How does an antibody grip a surface where charged and greasy side chains lie side by side? This site on a DUF6504 domain-containing protein from Micrococcales mixes many arginines and a few acids with valines, alanines and a leucine, spread over strands and adjoining loops.

The target sequence: MRRCAEAVEVRTVQEIGAERPDAFVWRGRLYVVCEVVDRWFRRHPWWRHVTEDDGLAWETGADETVWRVEARAGRHQPMGVFDLVAPPAGVAAGWQLDRVLD

The starting antibody Fv: VH: QVQLQQSGPRLVRPSQTLSLTCAISGDSITNASVDWSWIRQSPSRGLEWLGRTYYNSQWYNDYAVSVKSRITVNPDTSRNQFTLQLNSVTPEDTALYYCARENVIVKRPTIVIDYWGQGTLVTVSS VL: QSALTQPASVSGSPGQSITISCTGTSSNVGGFNGVSWYQQHPDKAPKVLLYEYSKRASGVSSRFSGSKSGNTASLTISGLQAEDQADYHCSSFPRSLTFVFGGGTKLTVL

Structure prediction before any mutation:
């Protein structure tokens, strides 16, 4: 199953020199992150606010961090796979849930 | 205003099933943002969380290890209630039983028990 | 016994401040969901006072405050009043997604 972006509240933890998602709230339920499956960067889509094809600059935006996590909302509820998107540094935005896999 | 109203027998014989009901007003048992739980209190063990039922596209249960082989928590959506059944009781199950609502505080995601039933003292004795 | 350790009783005189401790481990008191505190008057159900160590629930007097140091959470009641005489319970919600309670503390107002 695939979903469009939804705003989520995410808690992170600093462990062994890394900061990673630990829990999030989706549709009123708390999900506990059990495993970080993958992590990558993608370019922030700043051009969604620009109406023309003039571009601001070649590479001026900060990257978003995508976290693919296994998480669950209950002790015996099945694990889901979620793509959580952290905003770029210095961007006044919250986290988003980009995809729900399976 | 959320209110939890308990009912059920106060005396149960050993080896029988303890059965209690919690009626919900001011909220829906299918509210996907909360869990519905049972907690008991005895002088020797204090407060002890027993288990929960909750709705997230379907019904789920989580149970405390200490009672997992004997406990069932069932929703009744038509009456907006949920029940506790505890099988094969012994005198050690004598306690004050509470139903409760577990709720998420979204700002810094955390969970708290924000509403409790009035309590039902259940005595297990011959 | 209880996974979280509280003193069995504390006492104080009106106007004093008292503190109740709740000690556990990094997996419960020190971690994940923090500690909540519940007040229970005789013959009544508990009600939440604090959550996440120090956040007051709606309608709770500022005389109730909380803190954490390592794996010990503390509830402080300032300006002690007769109505504060009750049992006080700490609770944590570890990553196992179950509620864990302390043994409770009986507060006596002299």
């Amino acid at each position: 199953m695939r979903r469009c972006a939804e705003a989520v509240e995410v808690r992170t933890v600093q462990e062994i020199g890394a900061e990673r998602p630990d829990a999030f709230v989706w549709r009123g339920r708390l999900y506990v992150v059990c495993e970080v499956v993958d992590r990558w960067f993608r370019r922030h889509p700043w051009w969604r606010h620009v109406t023309e094809d003039d571009g601001l600059a070649w590479e001026t935006g900060a990257d978003e961090t995508v976290w693919r996590v296994e998480a669950r909302a209950g002790r015996h509820q099945p694990m889901g796979v979620f793509d959580l998107v952290a905003p770029p540094a210095g961007v006044a935005a919250g986290w988003q849930l980009d995809r729900v896999l399976d | 205003q959320v209110q939890l109203q308990q009912s059920g027998p106060r005396l149960v014989r050993p080896s029988q099933t303890l059965s209690l009901t919690c009626a919900i007003s001011g909220d829906s048992i299918t509210n996907a943002s909360v869990d519905w739980s049972w907690i008991r209190q005895s002088p020797s063990r204090g407060l002890e969380w027993l288990g929960r039922t909750y709705y997230n596209s379907q019904w789920y249960n989580d149970y405390a290890v200490s009672v997992k082989s004997r406990i069932t928590v069932n929703p009744d959506t038509s009456r907006n209630q949920f029940t506790l059944q505890l099988n094969s009781v012994t005198p050690e199950d004598t306690a004050l039983y509470y139903c409760a609502r577990e709720n998420v505080i979204v700002k810094r995601p955390t969970i708290v028990i924000d509403y409790w039933g009035q309590g039902t003292l259940v005595t297990v004795s011959s | 016994q209880s996974a979280l350790t509280q003193p069995a009783s504390v006492s104080g005189s009106p106007g004093q401040s008292i503190t109740i401790s709740c000690t556990g481990t990094s997996s419960n008191v020190g971690g994940f969901n923090g500690v909540s505190w519940y007040q229970q008057h005789p013959d009544k159900a508990p009600k939440v006072l604090l959550y996440e160590y120090s956040k007051r629930a709606s309608g709770v007097s500022s005389r109730f405050s909380g803190s954490k140091s390592g794996n010990t959470a503390s509830l402080t009641i300032s300006g002690l009043q007769a109505e504060d005489q009750a049992d006080y319970h700490c609770s944590s919600f570890p990553r196992s997604l179950t509620f864990v309670f302390g043994g409770g503390t009986k507060l006596t107002v002299l």

Residues are numbered sequentially along each chain, not by an antibody scheme. All structures and binding outcomes here are computational estimates, and none has been measured.

Heavy-chain Tyr55, in CDR-H2, only grazes target Arg29. Is the antibody predicted to bind worse after Y55W than the starting design does? No, about the same. Tryptophan stays just as peripheral, so the larger ring seems to find nothing more to hold. The starting design remains the incumbent, the best so far and the parent of the next variant.

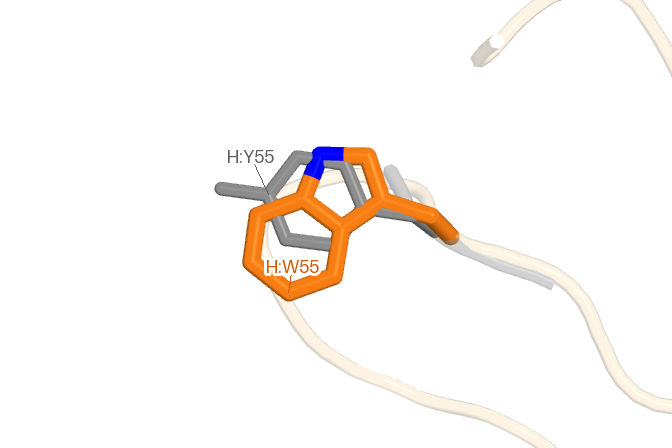
Heavy-chain Y55W, with no target residue near enough to draw; close-ups show the old side chain in gray, the new in orange and any target residues in blue. The close-ups each come from a single predicted structure, whose polar contacts are dashed; the text counts only contacts that most of the models share.

Light-chain Asn33, in CDR-L1, lies at the fringe of target Arg11. What, is the predicted binding consequence of N33G? None. Glycine is equally marginal, and although heavy-chain Asn56 now meets target Gln77, the incumbent stays. The side chain at light-chain position 33 appears dispensable.

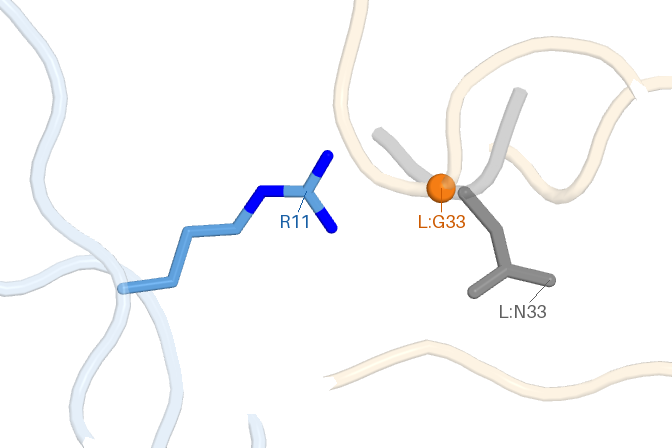
Light-chain N33G beside target Arg11.

Light-chain Leu97, in CDR-L3, rests against target Val32 and Gly74. With L97F, is binding tightened or loosened? Tightened, by the look of the prediction. Phenylalanine keeps those partners and adds target Arg72, Ala73 and Arg75, probably because a broad, flat ring covers this meeting of strand and loop more fully.

Elsewhere, heavy-chain Tyr54 gains a hydrogen bond to target Gln77 and heavy-chain Pro109 reaches target Val10 and Phe24, while heavy-chain Asp62 loses its bonds to the target backbone. L97F is carried forward.

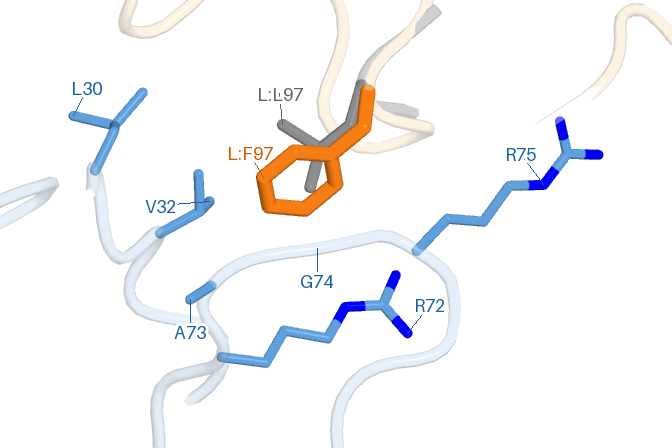
Light-chain L97F with target Leu30, Val32 and Arg72 through Arg75.

Light-chain Ser96, also in CDR-L3, scarcely reaches target Arg75. Does S96D undermine what the incumbent does well? No, it is predicted to build on it. The aspartate forms a salt bridge and a backbone hydrogen bond with that arginine, and heavy-chain Asp62 regains its bond to the arginine's backbone. Pairing opposite charges is the likely benefit, and S96D joins L97F in the incumbent.

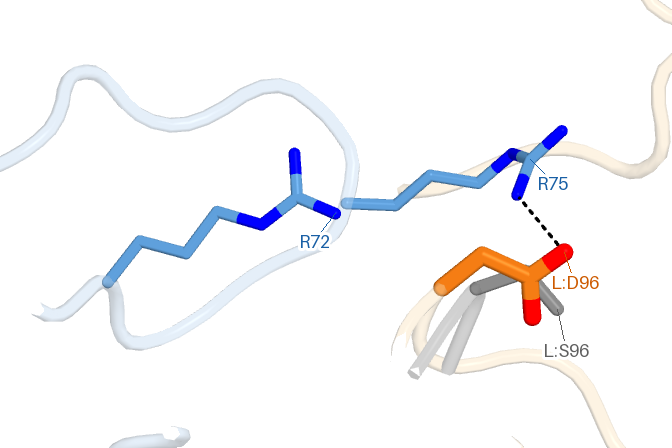
Light-chain S96D with target Arg72 and Arg75.

Light-chain Arg95, in CDR-L3, forms a salt bridge with target Asp22, leans on target Val32 and hydrogen-bonds to the backbone of target Val33, but sits near the like charge of target Arg20. Is R95K bad news for binding? Neither good nor bad, as modelled. Lysine keeps the favorable contacts and avoids the nearby positive charge, while light-chain Glu52 pairs with target Arg11. Either basic residue seems to serve, and arginine stays.

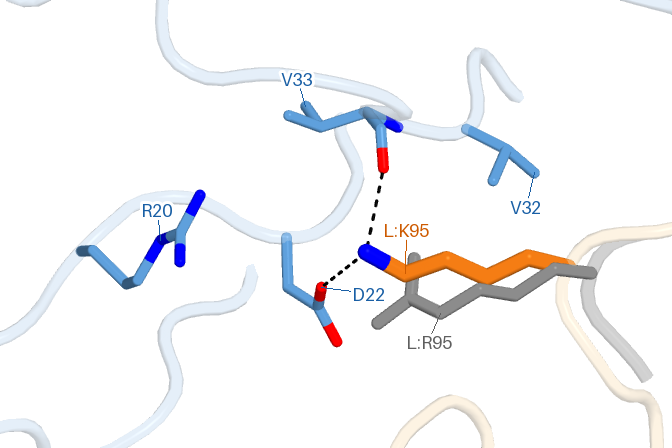
Light-chain R95K with target Arg20, Asp22, Val32 and Val33.

Light-chain Phe97 covers target Val32 and Arg72 through Arg75. Is the antibody a worse binder after F97P? Yes, it is predicted to be far worse, and the variant is dropped. No reliable bound arrangement emerges, so its contacts cannot be read. Proline removes the aromatic surface and may also distort the loop.

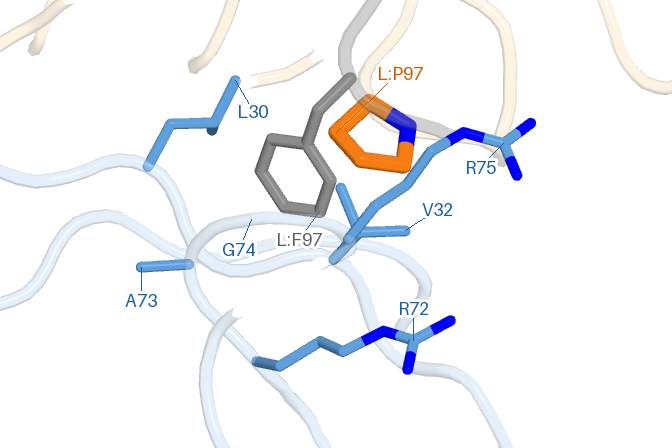
Light-chain F97P with target Leu30, Val32 and Arg72 through Arg75.

Light-chain F97L puts leucine back in place of the ring spanning target Val32 and Arg72 through Arg75, now with light-chain Asp96 alongside. Which word describes the predicted consequence? Decline. Leucine reaches only target Val32 and Gly74, and new heavy-chain contacts with target His76 apparently cannot make up for the smaller footprint. Phenylalanine stays.

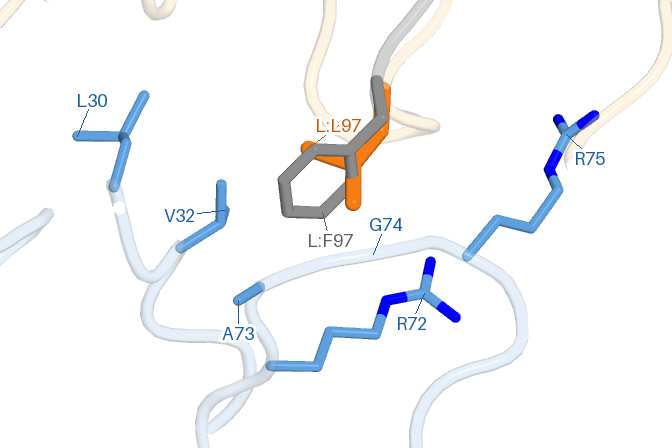
Light-chain F97L with target Leu30, Val32 and Arg72 through Arg75.

Light-chain F97G removes the side chain lying on that same target patch. Is binding tightened or loosened? Greatly loosened, by the prediction, so the incumbent holds. The antibody cannot be placed with confidence, plausibly because glycine leaves the patch bare and makes CDR-L3 more flexible.

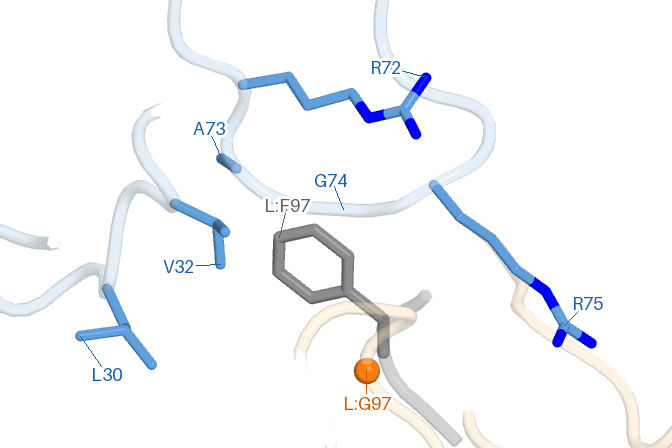
Light-chain F97G with target Leu30, Val32 and Arg72 through Arg75.

Heavy-chain Arg108, in CDR-H3, merely brushes target Arg11. Does R108W undermine the incumbent's binding? No, it is predicted to keep pace. Tryptophan makes a backbone hydrogen bond to that target arginine, but light-chain Phe32 stops resting against it. These and other shifts seem to cancel, and the substitution is not kept.

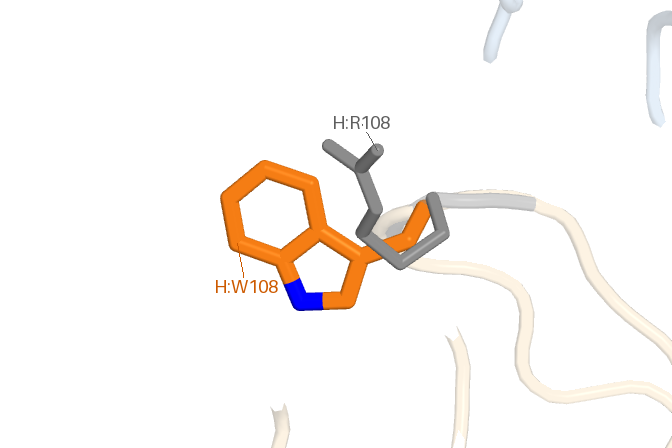
Heavy-chain R108W, with no target residue near enough to draw.

Heavy-chain Val104, in CDR-H3, lightly touches target Val25, Gly28 and Leu30. Might V104S be bad news for binding? Yes, the prediction is worse, and valine stays. Serine has the same faint contacts, but heavy-chain Pro109 leaves target Leu30, and heavy-chain Asp62 and light-chain Asp96 lose hydrogen bonds to target Arg75, despite gains at target His76 and Glu9. A polar hydroxyl probably suits this greasy edge less well than valine does.

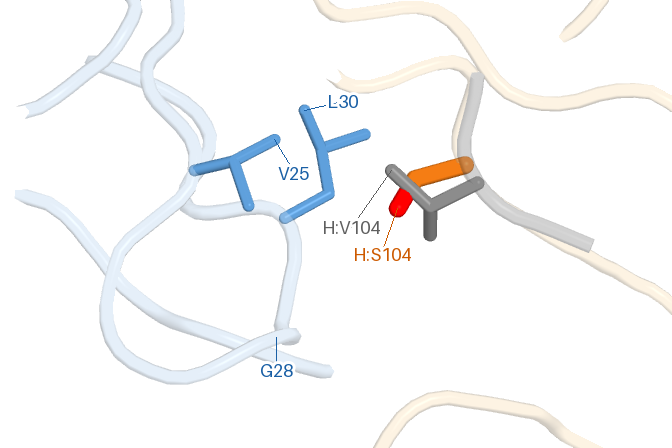
Heavy-chain V104S with target Val25, Gly28 and Leu30.

Heavy-chain Tyr60, in CDR-H2, lies against target Gln77. Does Y60I make a worse binder than the incumbent? No, predicted binding is about the same, and tyrosine stays. Isoleucine keeps the contact, suggesting that the ring is optional. The hydrogen bonds to target Arg75 lost with V104S vanish here too, so their loss alone is unlikely to explain that earlier decline.

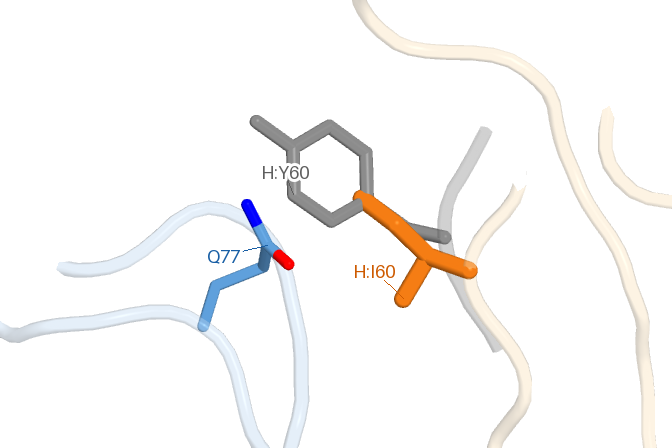
Heavy-chain Y60I beside target Gln77.

Heavy-chain R108E reverses the charge of the arginine that skirts target Arg11. What is the computed effect on binding? None. Glutamate remains at the margin, apparently too distant to exploit the opposite charge. Light-chain Glu52 does gain a salt bridge to target Arg11, but the incumbent stands.

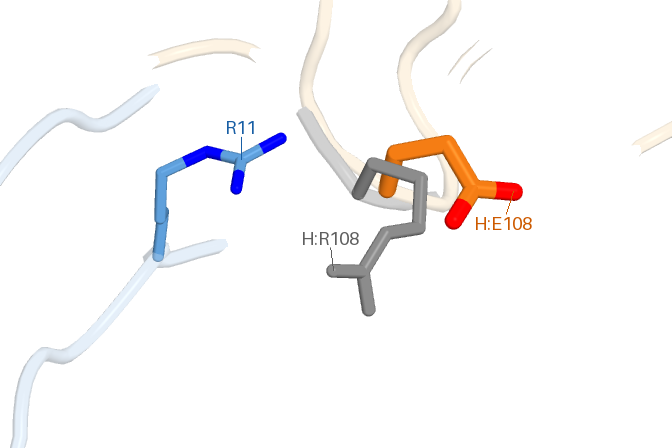
Heavy-chain R108E beside target Arg11.

Light-chain F97D puts an acid where the ring meets target Val32 and the stretch from Arg72 to Arg75. Does binding tighten or loosen? It is predicted to loosen sharply, with no dependable placement on the target, and the variant is set aside. Despite the nearby arginines, this spot seems to need nonpolar bulk, and burying a carboxylate is costly.

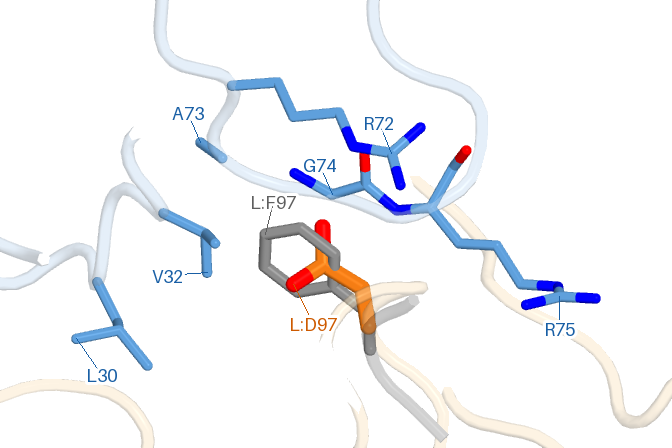
Light-chain F97D laid onto the earlier design's pose, with target Leu30, Val32 and Arg72 through Arg75.

Light-chain F97E offers a longer acid to the target arginines that the ring touches. Does it undermine the incumbent's binding? Yes, severely in the prediction, and phenylalanine stays. The bound arrangement is again uncertain, which suggests that extra reach does not remedy the chemical mismatch.

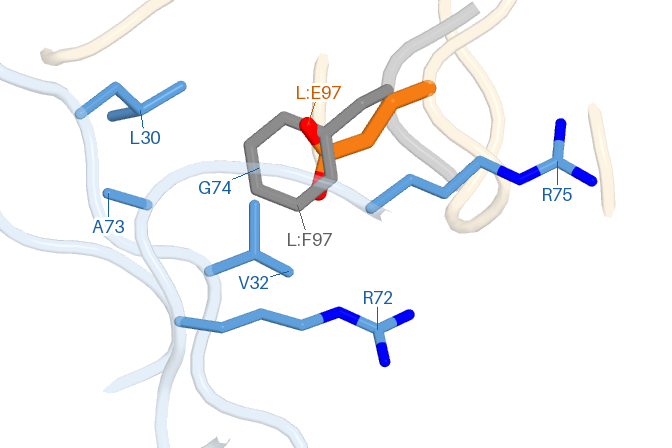
Light-chain F97E with target Leu30, Val32 and Arg72 through Arg75.

Heavy-chain Asn31, in CDR-H1, has no consistent contact with the target. Is N31R bad news for binding? No, it is predicted to be good news, and the variant becomes the incumbent. Arginine finds no lasting partner either. Heavy-chain Pro109 gains contact with target Glu9 and light-chain Phe32 eases off target Arg11, but these contacts do not explain the improvement.

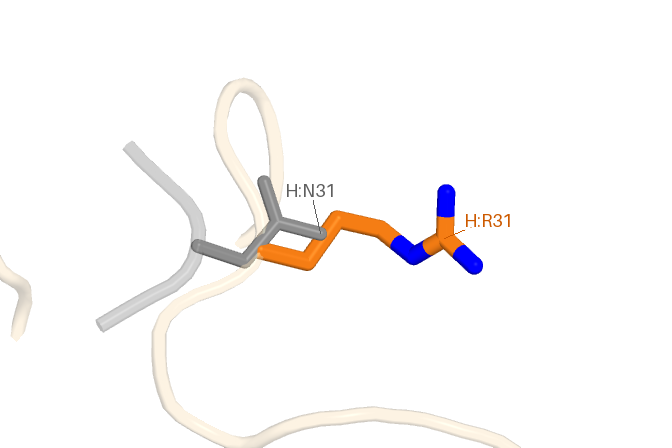
Heavy-chain N31R, with no target residue near enough to draw.

In this incumbent, light-chain Phe97 still covers target Val32 and Arg72 through Arg75. Is the antibody a worse binder after F97L in this setting? Yes, far worse by prediction, and the ring stays. Leucine now keeps every partner except target Ala73, so the contacts do not explain why the penalty is larger than before. Touching the same residues may not mean fitting them equally well.

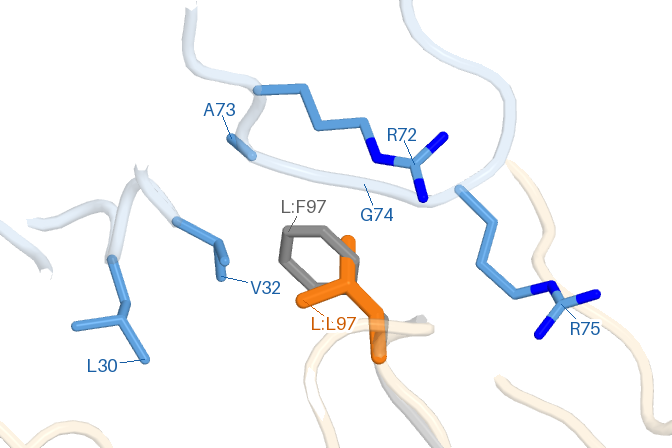
Light-chain F97L with target Leu30, Val32 and Arg72 through Arg75.

Light-chain F97I replaces the ring on that patch with a side chain branched close to the backbone. What is the predicted consequence, in brief? A steep decline, leaving the incumbent in place. Isoleucine touches target Val32, Arg72 and Gly74 but misses Ala73 and Arg75, and light-chain Asp96 loses its salt bridge and hydrogen bond to the latter. Being hydrophobic appears insufficient without a suitable shape.

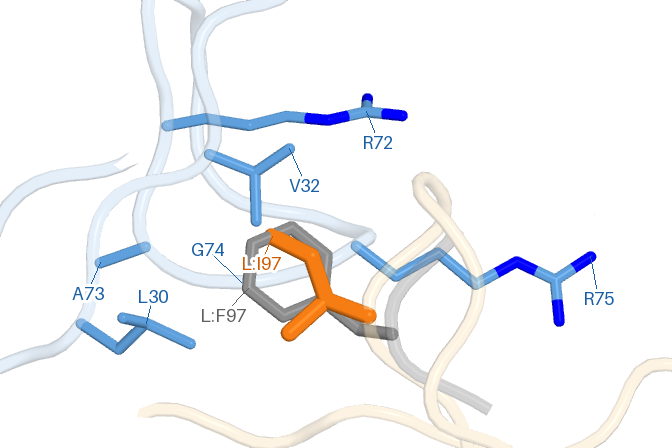
Light-chain F97I with target Leu30, Val32 and Arg72 through Arg75.

The best design overall carries light-chain L97F and S96D with heavy-chain N31R. It is predicted to bind far better than the start, with moderate confidence in the modelled interface.

Its sequence: VH: QVQLQQSGPRLVRPSQTLSLTCAISGDSITRASVDWSWIRQSPSRGLEWLGRTYYNSQWYNDYAVSVKSRITVNPDTSRNQFTLQLNSVTPEDTALYYCARENVIVKRPTIVIDYWGQGTLVTVSS VL: QSALTQPASVSGSPGQSITISCTGTSSNVGGFNGVSWYQQHPDKAPKVLLYEYSKRASGVSSRFSGSKSGNTASLTISGLQAEDQADYHCSSFPRDFTFVFGGGTKLTVL

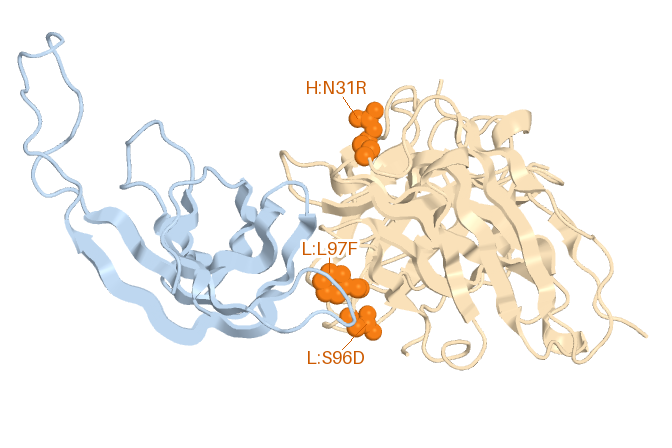
The whole final complex, with the target pale blue, the antibody pale orange and side chains that differ from the start as orange spheres.

The predictions favor, above all, phenylalanine at light-chain position 97, spread over target Val32 and Arg72 through Arg75. Beside it they favor aspartate at light-chain 96 for target Arg75, and accept arginine or lysine at light-chain 95 for target Asp22. In the heavy chain they prefer nonpolar valine to serine at 104 and, for unclear reasons, arginine to asparagine at 31.

Other modelled supports are untested by substitution: heavy-chain Asp35 pairs with target Arg29, heavy-chain Pro109 and Ile111 lie on the strands around target Leu30, and light-chain Phe32 covers target Asp22, Ala23 and Val32. The substitutions tried at heavy-chain 55, 60 and 108 and light-chain 33 make little predicted difference. What the predictions disfavor most is trading the ring at light-chain 97 for an aliphatic side chain, glycine, proline or an acid, however inviting the neighboring target arginines look.